The target was an SseB protein N-terminal domain-containing protein from Pseudonocardiaceae.

Target sequence: MAYVPATVVAEDVAFELRRTAEGGLALPAYSTLDDLVRCCGPRQRWVSVRTEGVAECARACGADVVLWDVALPEEAFR

Starting nanobody, numbered sequentially along the chain: EVQLVESGGGLVQAGGSLRLSCVASGIILSDYIIAWYRQPPGNERDWVATISRSVIAYADSVKGRFTVSRDNAKNTLYLQMNSLEPEDTATYYCWDKGTKIWGQGTLVTVSS

Computed backbone of the complex, before any changes:
């Protein structure tokens, strides 16, 4: 399972995309929950995604790339 | 005709575990977004968890205690409930987002 930043309202899931330096959209994904907390902060909301399904989720929400285990700047923490 | 049938509810002591089942007919569960909801006595239905092809999401109140899984061969969705609390007492429903069809519900009672 991968851990992916997302906002959940009841049954509706909205992935939280990040802008890349090139202006595209990235879907961040994390190999462990500890990595997500370390990289995104303890208040980051998330969903579990099957690892082999992460690329499909990225395409469905309009992300250009998946970025694994990337730390956010602390000012971007929730 | 699409049908969802829940089972596995019952009476359990606090700290105990139960596994609920939702058997589907008329749809293939792996292709659909299916949710578990619960309705505590005298209250509205609350969202519990959602499973799709790739995504599983949980309500904060059940994260770490409840696990959703799917057996595609049996077209069955499971809700494993661990570390049950009296506040988990409710009728549990499965729900298909695509068809808006609800199951009949299965009652879970958690005694202190």
């Amino acid at each position: 399972m991968a851990y992916v930043p997302a906002t959940v309202v009841a049954e509706d899931v909205a992935f939280e995309l990040r802008r890349t330096a090139e202006g595209g959209l990235a879907l961040p994904a994390y190999s462990t929950l500890d990595d997500l907390v370390r990289c995104c902060g303890p208040r980051q909301r998330w969903v579990s995604v099957r690892t082999e399904g992460v690329a499909e989720c990225a395409r469905a929400c309009g992300a250009d790339v998946v970025l694994w285990d990337v730390a956010l700047p602390e000012e971007a923490f929730r | 005709e699409v049908q969802l049938v829940e089972s596995g509810g019952g009476l359990v002591q606090a700290g105990g575990s139960l596994r609920l089942s939702c058997v589907a007919s008329g749809i293939i569960l792996s292709d659909y977004i299916i949710a578990w909801y619960r309705q505590p006595p005298g209250n509205e239905r609350d969202w519990v968890a959602t499973i799709s092809r790739s995504v599983i999401a949980y309500a904060d109140s059940v994260k770490g205690r409840f696990t959703v899984s799917r057996d595609n061969a049996k077209n069955t969705l499971y809700l494993q409930m661990n570390s049950l609390e009296p506040e988990d007492t409710a009728t549990y429903y499965c729900w298909d987002k695509g068809t808006k069809i609800w199951g009949q519900g299965t009652l879970v009672t958690v005694s202190s």

All structures and binding outcomes here were computed, and none has experimental support.

The first mutant carried R53Y. In the binder's CDR2, Arg53 formed a salt bridge with target Glu56 and a backbone hydrogen bond to target Arg50. Variant R53Y gave a loss in predicted affinity. The tyrosine could not be placed reliably, but removing a positive charge opposite Glu56 was a plausible cause.

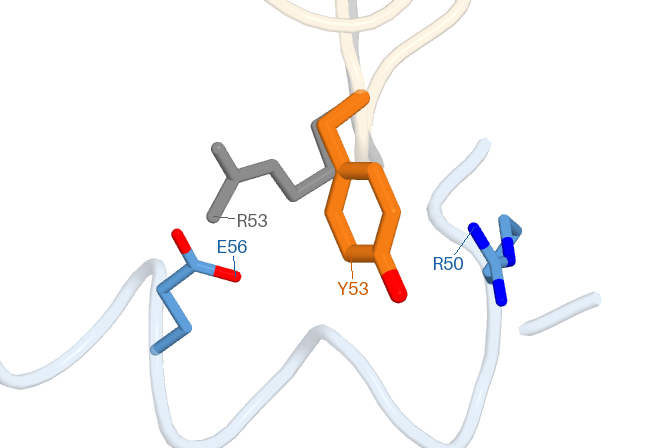
R53Y beside target Arg50 and Glu56, with the old side chain gray, the new one orange and target residues blue. Each close-up shows one of several predicted models, with close polar atoms joined by dashes; the discussion ignores those that don't recur across predictions.

R53M replaced the same salt-bridging arginine with a flexible, uncharged side chain. With R53M, the binder was predicted to grip the target worse. Its binding geometry was uncertain too. Two differently shaped neutral residues had now fallen short, which suggested that charge mattered here.

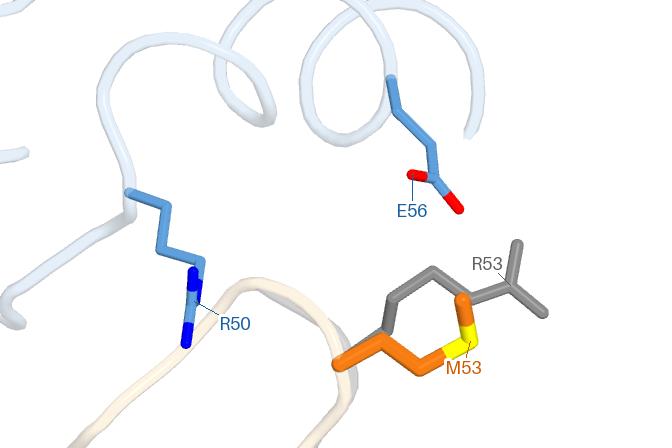
R53M beside target Arg50 and Glu56.

A57M lengthened the binder's CDR2 Ala57, which rested against the target strand residues Val8 and Val47. Carrying A57M, the binder was expected to be much weaker than the working design. No dependable complex emerged. Methionine suited the valines chemically, so a lack of room seemed the likelier problem.

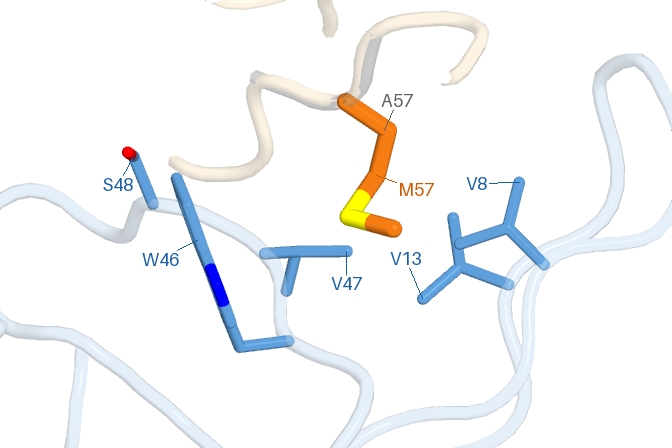
A57M laid onto the earlier pose, among target Val8, Val13, Trp46, Val47 and Ser48.

A57V put a branched side chain in place of that alanine, next to target Val8 and Val47. When A57V was made, predicted binding went down sharply. The model again settled on no clear arrangement. Even two added methyl groups may have crowded this close contact.

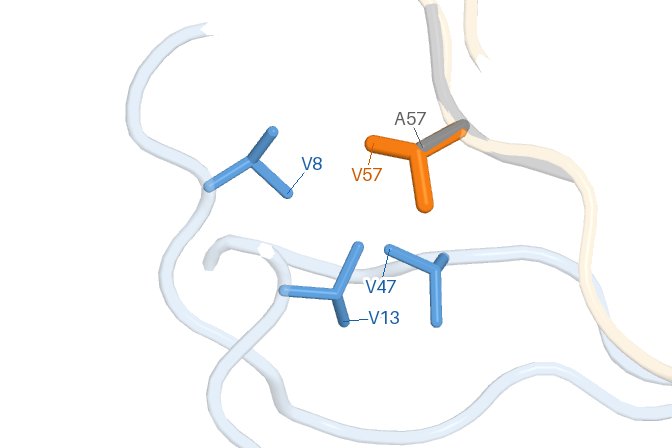
A57V laid onto the earlier pose, near target Val8, Val13 and Val47.

S54K+I56Q changed two CDR2 residues that hydrogen-bonded to the target backbone to backbone, Ser54 with target Arg50 and Ile56 with target Ser48. Variant S54K+I56Q showed a large loss in predicted affinity. Its contacts could not be trusted. Lysine may have been unwelcome near the positive Arg50, but the two edits' effects could not be separated.

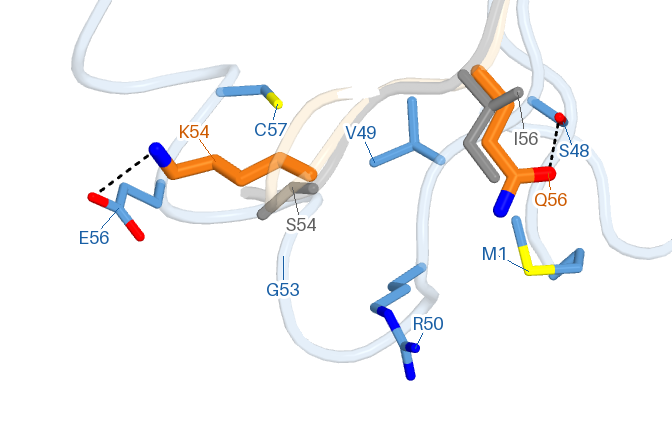
S54K+I56Q with target Met1, Ser48, Arg50 and Glu56.

K97T altered CDR3, where the binder's Lys97 lay against target Glu11 and made a salt bridge with target Asp12. With K97T, the modelled grip on the target was far worse. The bound position was left unresolved. Short, neutral threonine presumably lacked both the reach and the charge to serve this acidic pair.

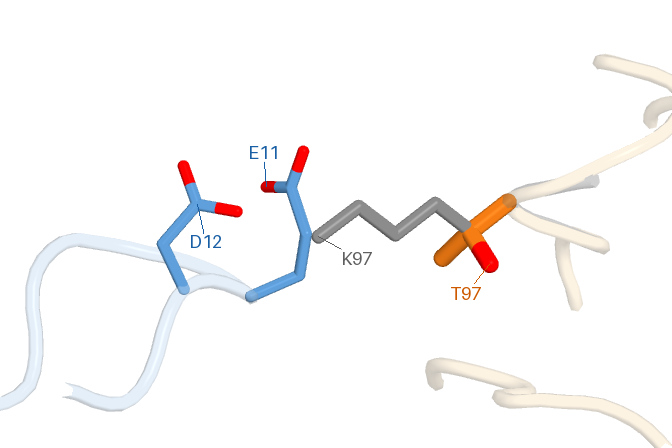
K97T laid onto the earlier pose, facing target Glu11 and Asp12.

T50N+R53K combined two CDR2 edits. Binder Thr50 only grazed target Glu11, while binder Arg53 engaged target Arg50 and Glu56. Carrying both, the binder was predicted to be about as strong as the working design, and neither edit was kept. Asn50 pressed against target Glu11 and hydrogen-bonded to its backbone. Lys53 retained the backbone bond to target Arg50 but lacked the salt bridge. A gain may have offset a loss, or a nearby positive charge may have sufficed.

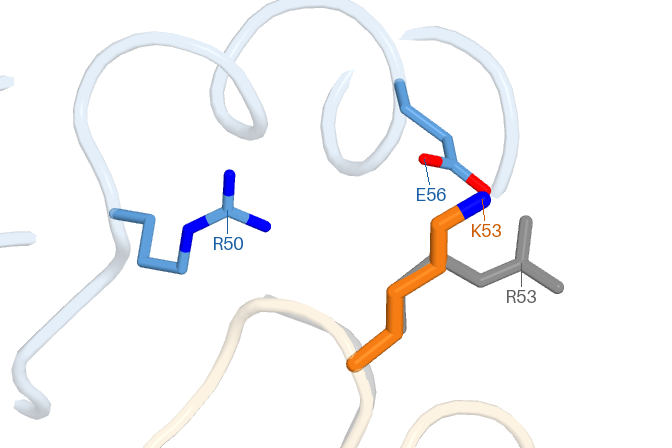
The R53K edit beside target Arg50 and Glu56.

V55S put a hydroxyl group where the binder's CDR2 Val55 touched target Val47. Once V55S was made, computed binding fell steeply. No reliable structure of the complex was obtained. A small polar residue probably covered this hydrophobic strand surface poorly.

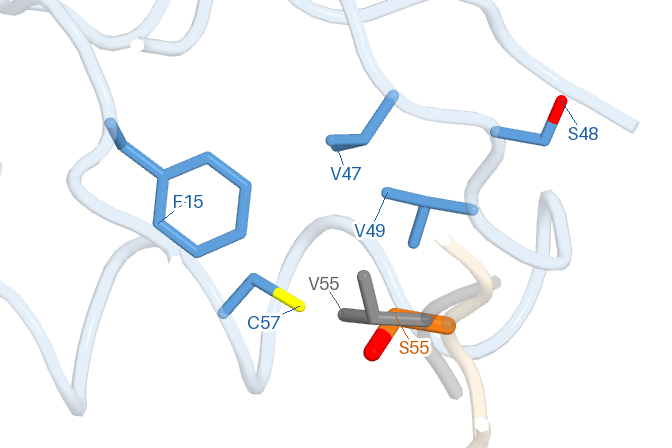
V55S laid onto the earlier pose, near target Phe15, Val47, Ser48, Val49 and Cys57.

I56T changed binder Ile56, the backbone partner of target Ser48. Variant I56T came out near parity in predicted affinity and was not carried forward. Thr56 made the same backbone hydrogen bond, suggesting that the isoleucine side chain had offered little that threonine could not.

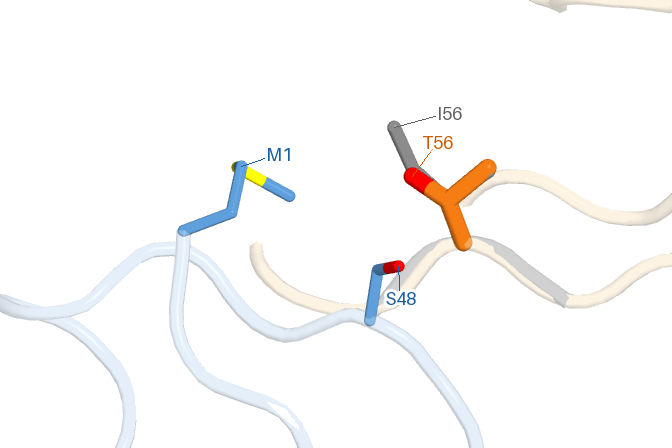
I56T beside target Met1 and Ser48.

S54G removed the side chain of binder Ser54, whose backbone bonded to that of target Arg50. With S54G, the binder was predicted to hold the target far less well. Its placement was doubtful. Glycine can make the same backbone bond, so the known contact did not explain the loss, although extra flexibility may have unsettled CDR2.

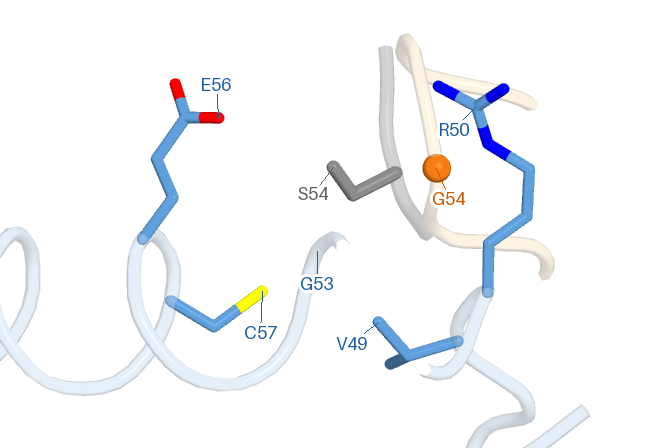
S54G near target Val49, Arg50, Gly53, Glu56 and Cys57.

I56Y brought an aromatic ring to binder position 56, where isoleucine made only its backbone bond with target Ser48. Carrying I56Y, the binder was predicted to be stronger, and this mutant replaced the starting sequence as the working design. Tyr56 kept the bond and lay against target Met1, Ser48 and Arg50. Binder Thr50 also closed onto target Glu11, and binder Val55 reached target Val13. The broad ring probably helped by covering surface that isoleucine and threonine could not reach.

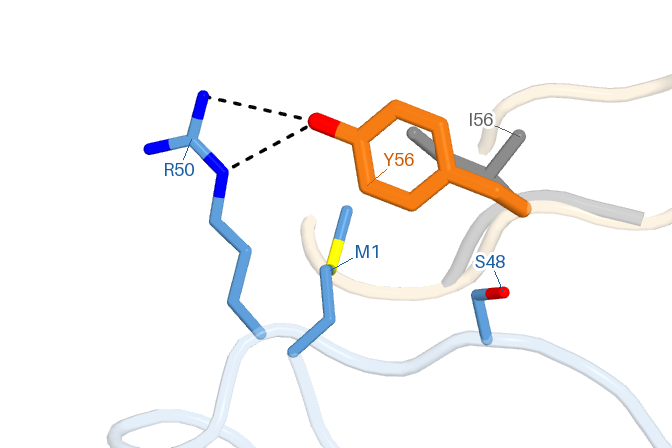
I56Y with target Met1, Ser48 and Arg50.

T50A+K97D edited two binder residues that touched target Glu11, with Lys97 also bridging to target Asp12. When both edits were made, predicted binding dropped far below that of the working design. No convincing binding mode was found. Aspartate was probably repelled by the acidic pair, in keeping with K97T, though trimming Thr50 could have contributed.

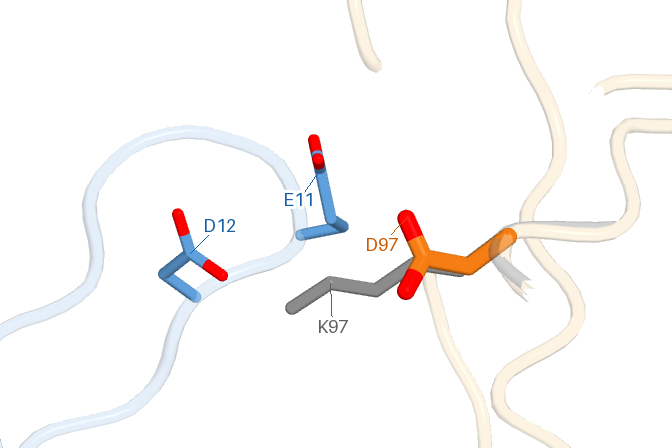
The K97D edit laid onto the earlier pose, facing target Glu11 and Asp12.

V55K placed a charge at binder Val55, now nestled against target Val13 and Val47. Variant V55K suffered a large loss in predicted affinity. The lysine's contacts remained uncertain. Together with V55S, the result suggested that this patch needed a nonpolar partner, since burying a polar or charged group costs it its interactions with water.

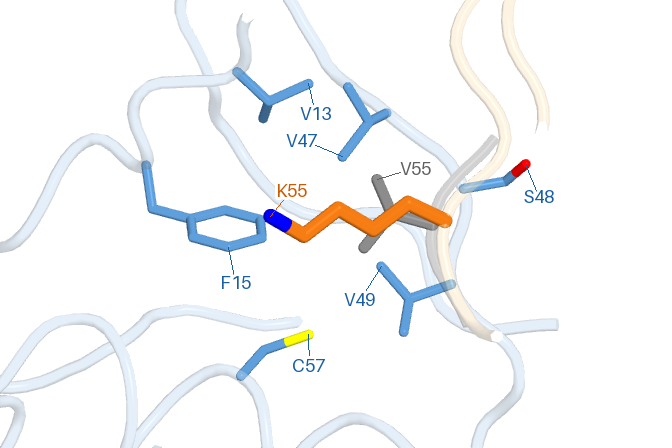
V55K among target Val13, Phe15, Val47 and Val49.

A57F added a ring to binder Ala57, which in the working design touched target Val8. With A57F, the modelled grip was worse. Phe57 contacted target Val8, Glu11, Asp12, Val13 and Val47, and binder Asp60 gained a salt bridge to target Arg45. However, binder Thr50 and Trp95 came away from target Glu11, and binder Val55 left target Val13. The ring apparently fitted only by disturbing its neighbours. Alanine had now outperformed all three larger residues, although the penalty did not simply follow size.

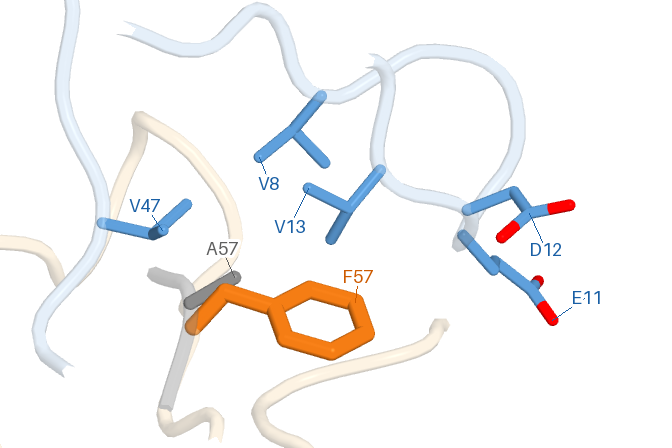
A57F among target Val8, Glu11, Asp12, Val13 and Val47.

Y56R replaced the binder tyrosine that covered target Met1, Ser48 and Arg50. Carrying Y56R, the binder was expected to be far weaker than the working design. The complex could not be modelled with confidence. Losing the ring and bringing a positive charge close to target Arg50 were both plausible causes.

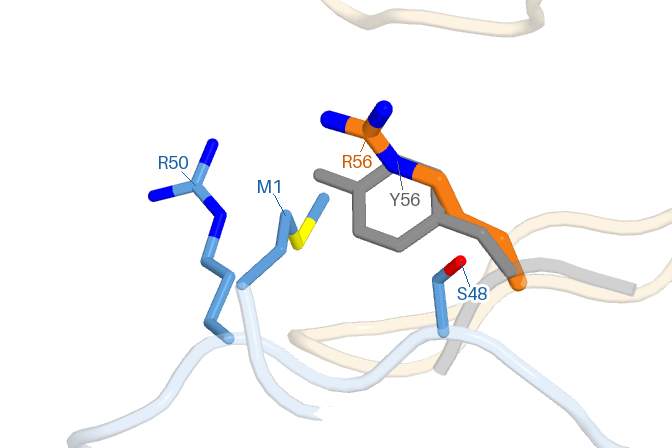
Y56R laid onto the earlier pose, beside target Met1, Ser48 and Arg50.

S54N gave an amide side chain to binder position 54, where serine shared a backbone bond with target Arg50. When S54N was made, predicted binding went up, and the edit joined I56Y in the working design. Asn54 preserved the backbone bond, added hydrogen bonds to target Arg50 and Glu56, and touched Gly53 in the target helix. Reaching further than serine and able both to donate and accept hydrogen bonds, it seemed well matched to this polar site.

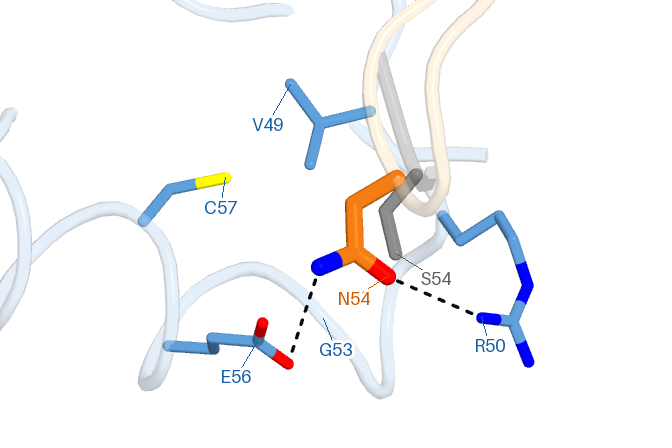
S54N near target Val49, Arg50, Gly53, Glu56 and Cys57.

T50I+Y56T changed binder Thr50, which leaned on target Glu11, and binder Tyr56, which spanned target Met1, Ser48 and Arg50. Variant T50I+Y56T lost predicted affinity. Ile50 still touched Glu11, but Thr56 kept only the backbone bond to Ser48, and binder Val55 parted from target Val13. The missing ring was the likelier cause, given that threonine had earlier only matched isoleucine there, but T50I was never tested alone.

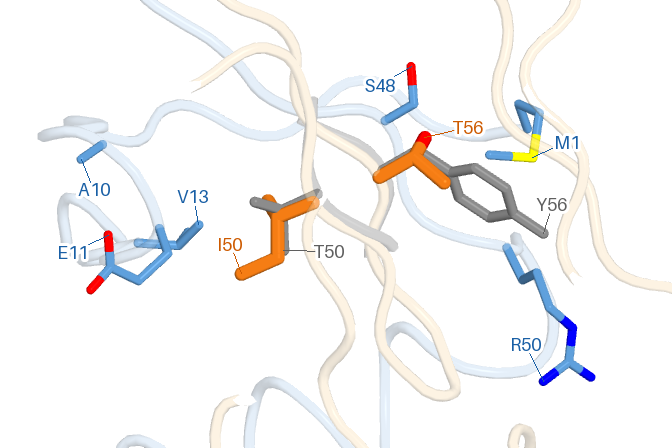
T50I+Y56T with target Met1, Glu11, Val13, Ser48 and Arg50.

Y32H+T99N edited the binder's CDR1 Tyr32 and CDR3 Thr99, neither of which touched the target consistently. With Y32H+T99N, the binder was predicted to grip the target better, and both edits were kept. His32 and Asn99 made no lasting contact either, and the binder's framework Lys63 lost its hydrogen bond to the backbone of target Trp46. The contacts did not explain the gain, and neither edit could be credited alone.

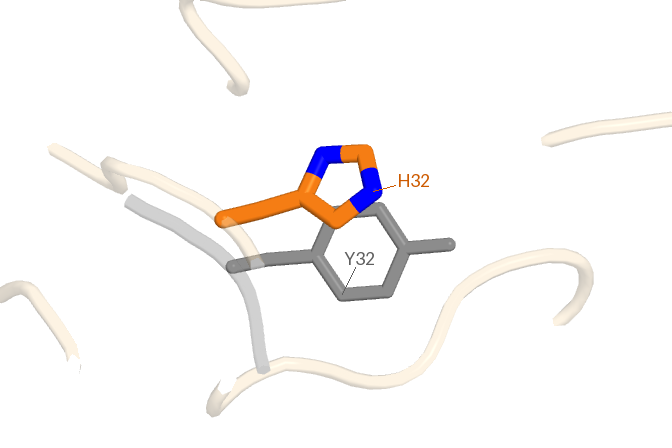
The Y32H edit, with no target residue close enough to be drawn.

The best design overall carried Y32H+S54N+I56Y+T99N. Its interface was modelled with confidence, and its predicted binding was far better than that of the starting nanobody.

Final sequence: EVQLVESGGGLVQAGGSLRLSCVASGIILSDHIIAWYRQPPGNERDWVATISRNVYAYADSVKGRFTVSRDNAKNTLYLQMNSLEPEDTATYYCWDKGNKIWGQGTLVTVSS

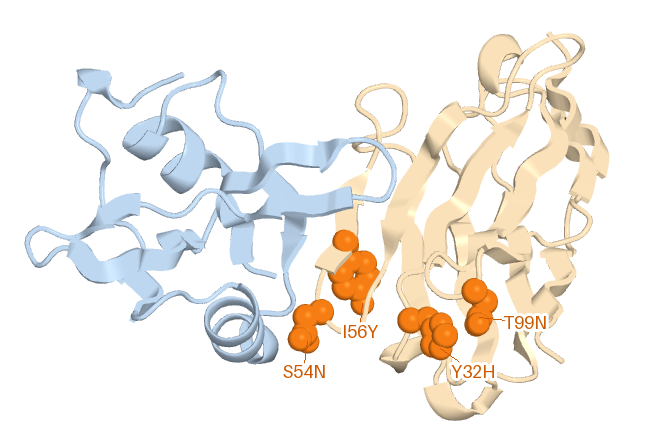
The whole final complex, with the target pale blue, the binder pale orange and the side chains changed from the start as orange spheres.

Against this target, the predictions favored a CDR2 whose backbone paired with target Ser48 and Arg50 and whose side chains matched each neighbouring patch. That meant a positive residue at binder position 53 near target Glu56, and asparagine at 54 to hydrogen-bond with target Arg50 and Glu56. It also meant nonpolar valine at 55 against target Val13 and Val47, tyrosine at 56 across target Met1 and Arg50, and small alanine at 57 beside target Val8. In CDR3, they favored Lys97 facing target Glu11 and Asp12. Binder Tyr37, Trp47, Thr50 and Trp95 also gathered around Glu11, though only Thr50 was varied, and never alone.

The predictions argued against neutral replacements at binder position 53, glycine at 54, polar or charged residues at 55, arginine or loss of the ring at 56, added bulk at 57, and removing or reversing the positive charge at 97.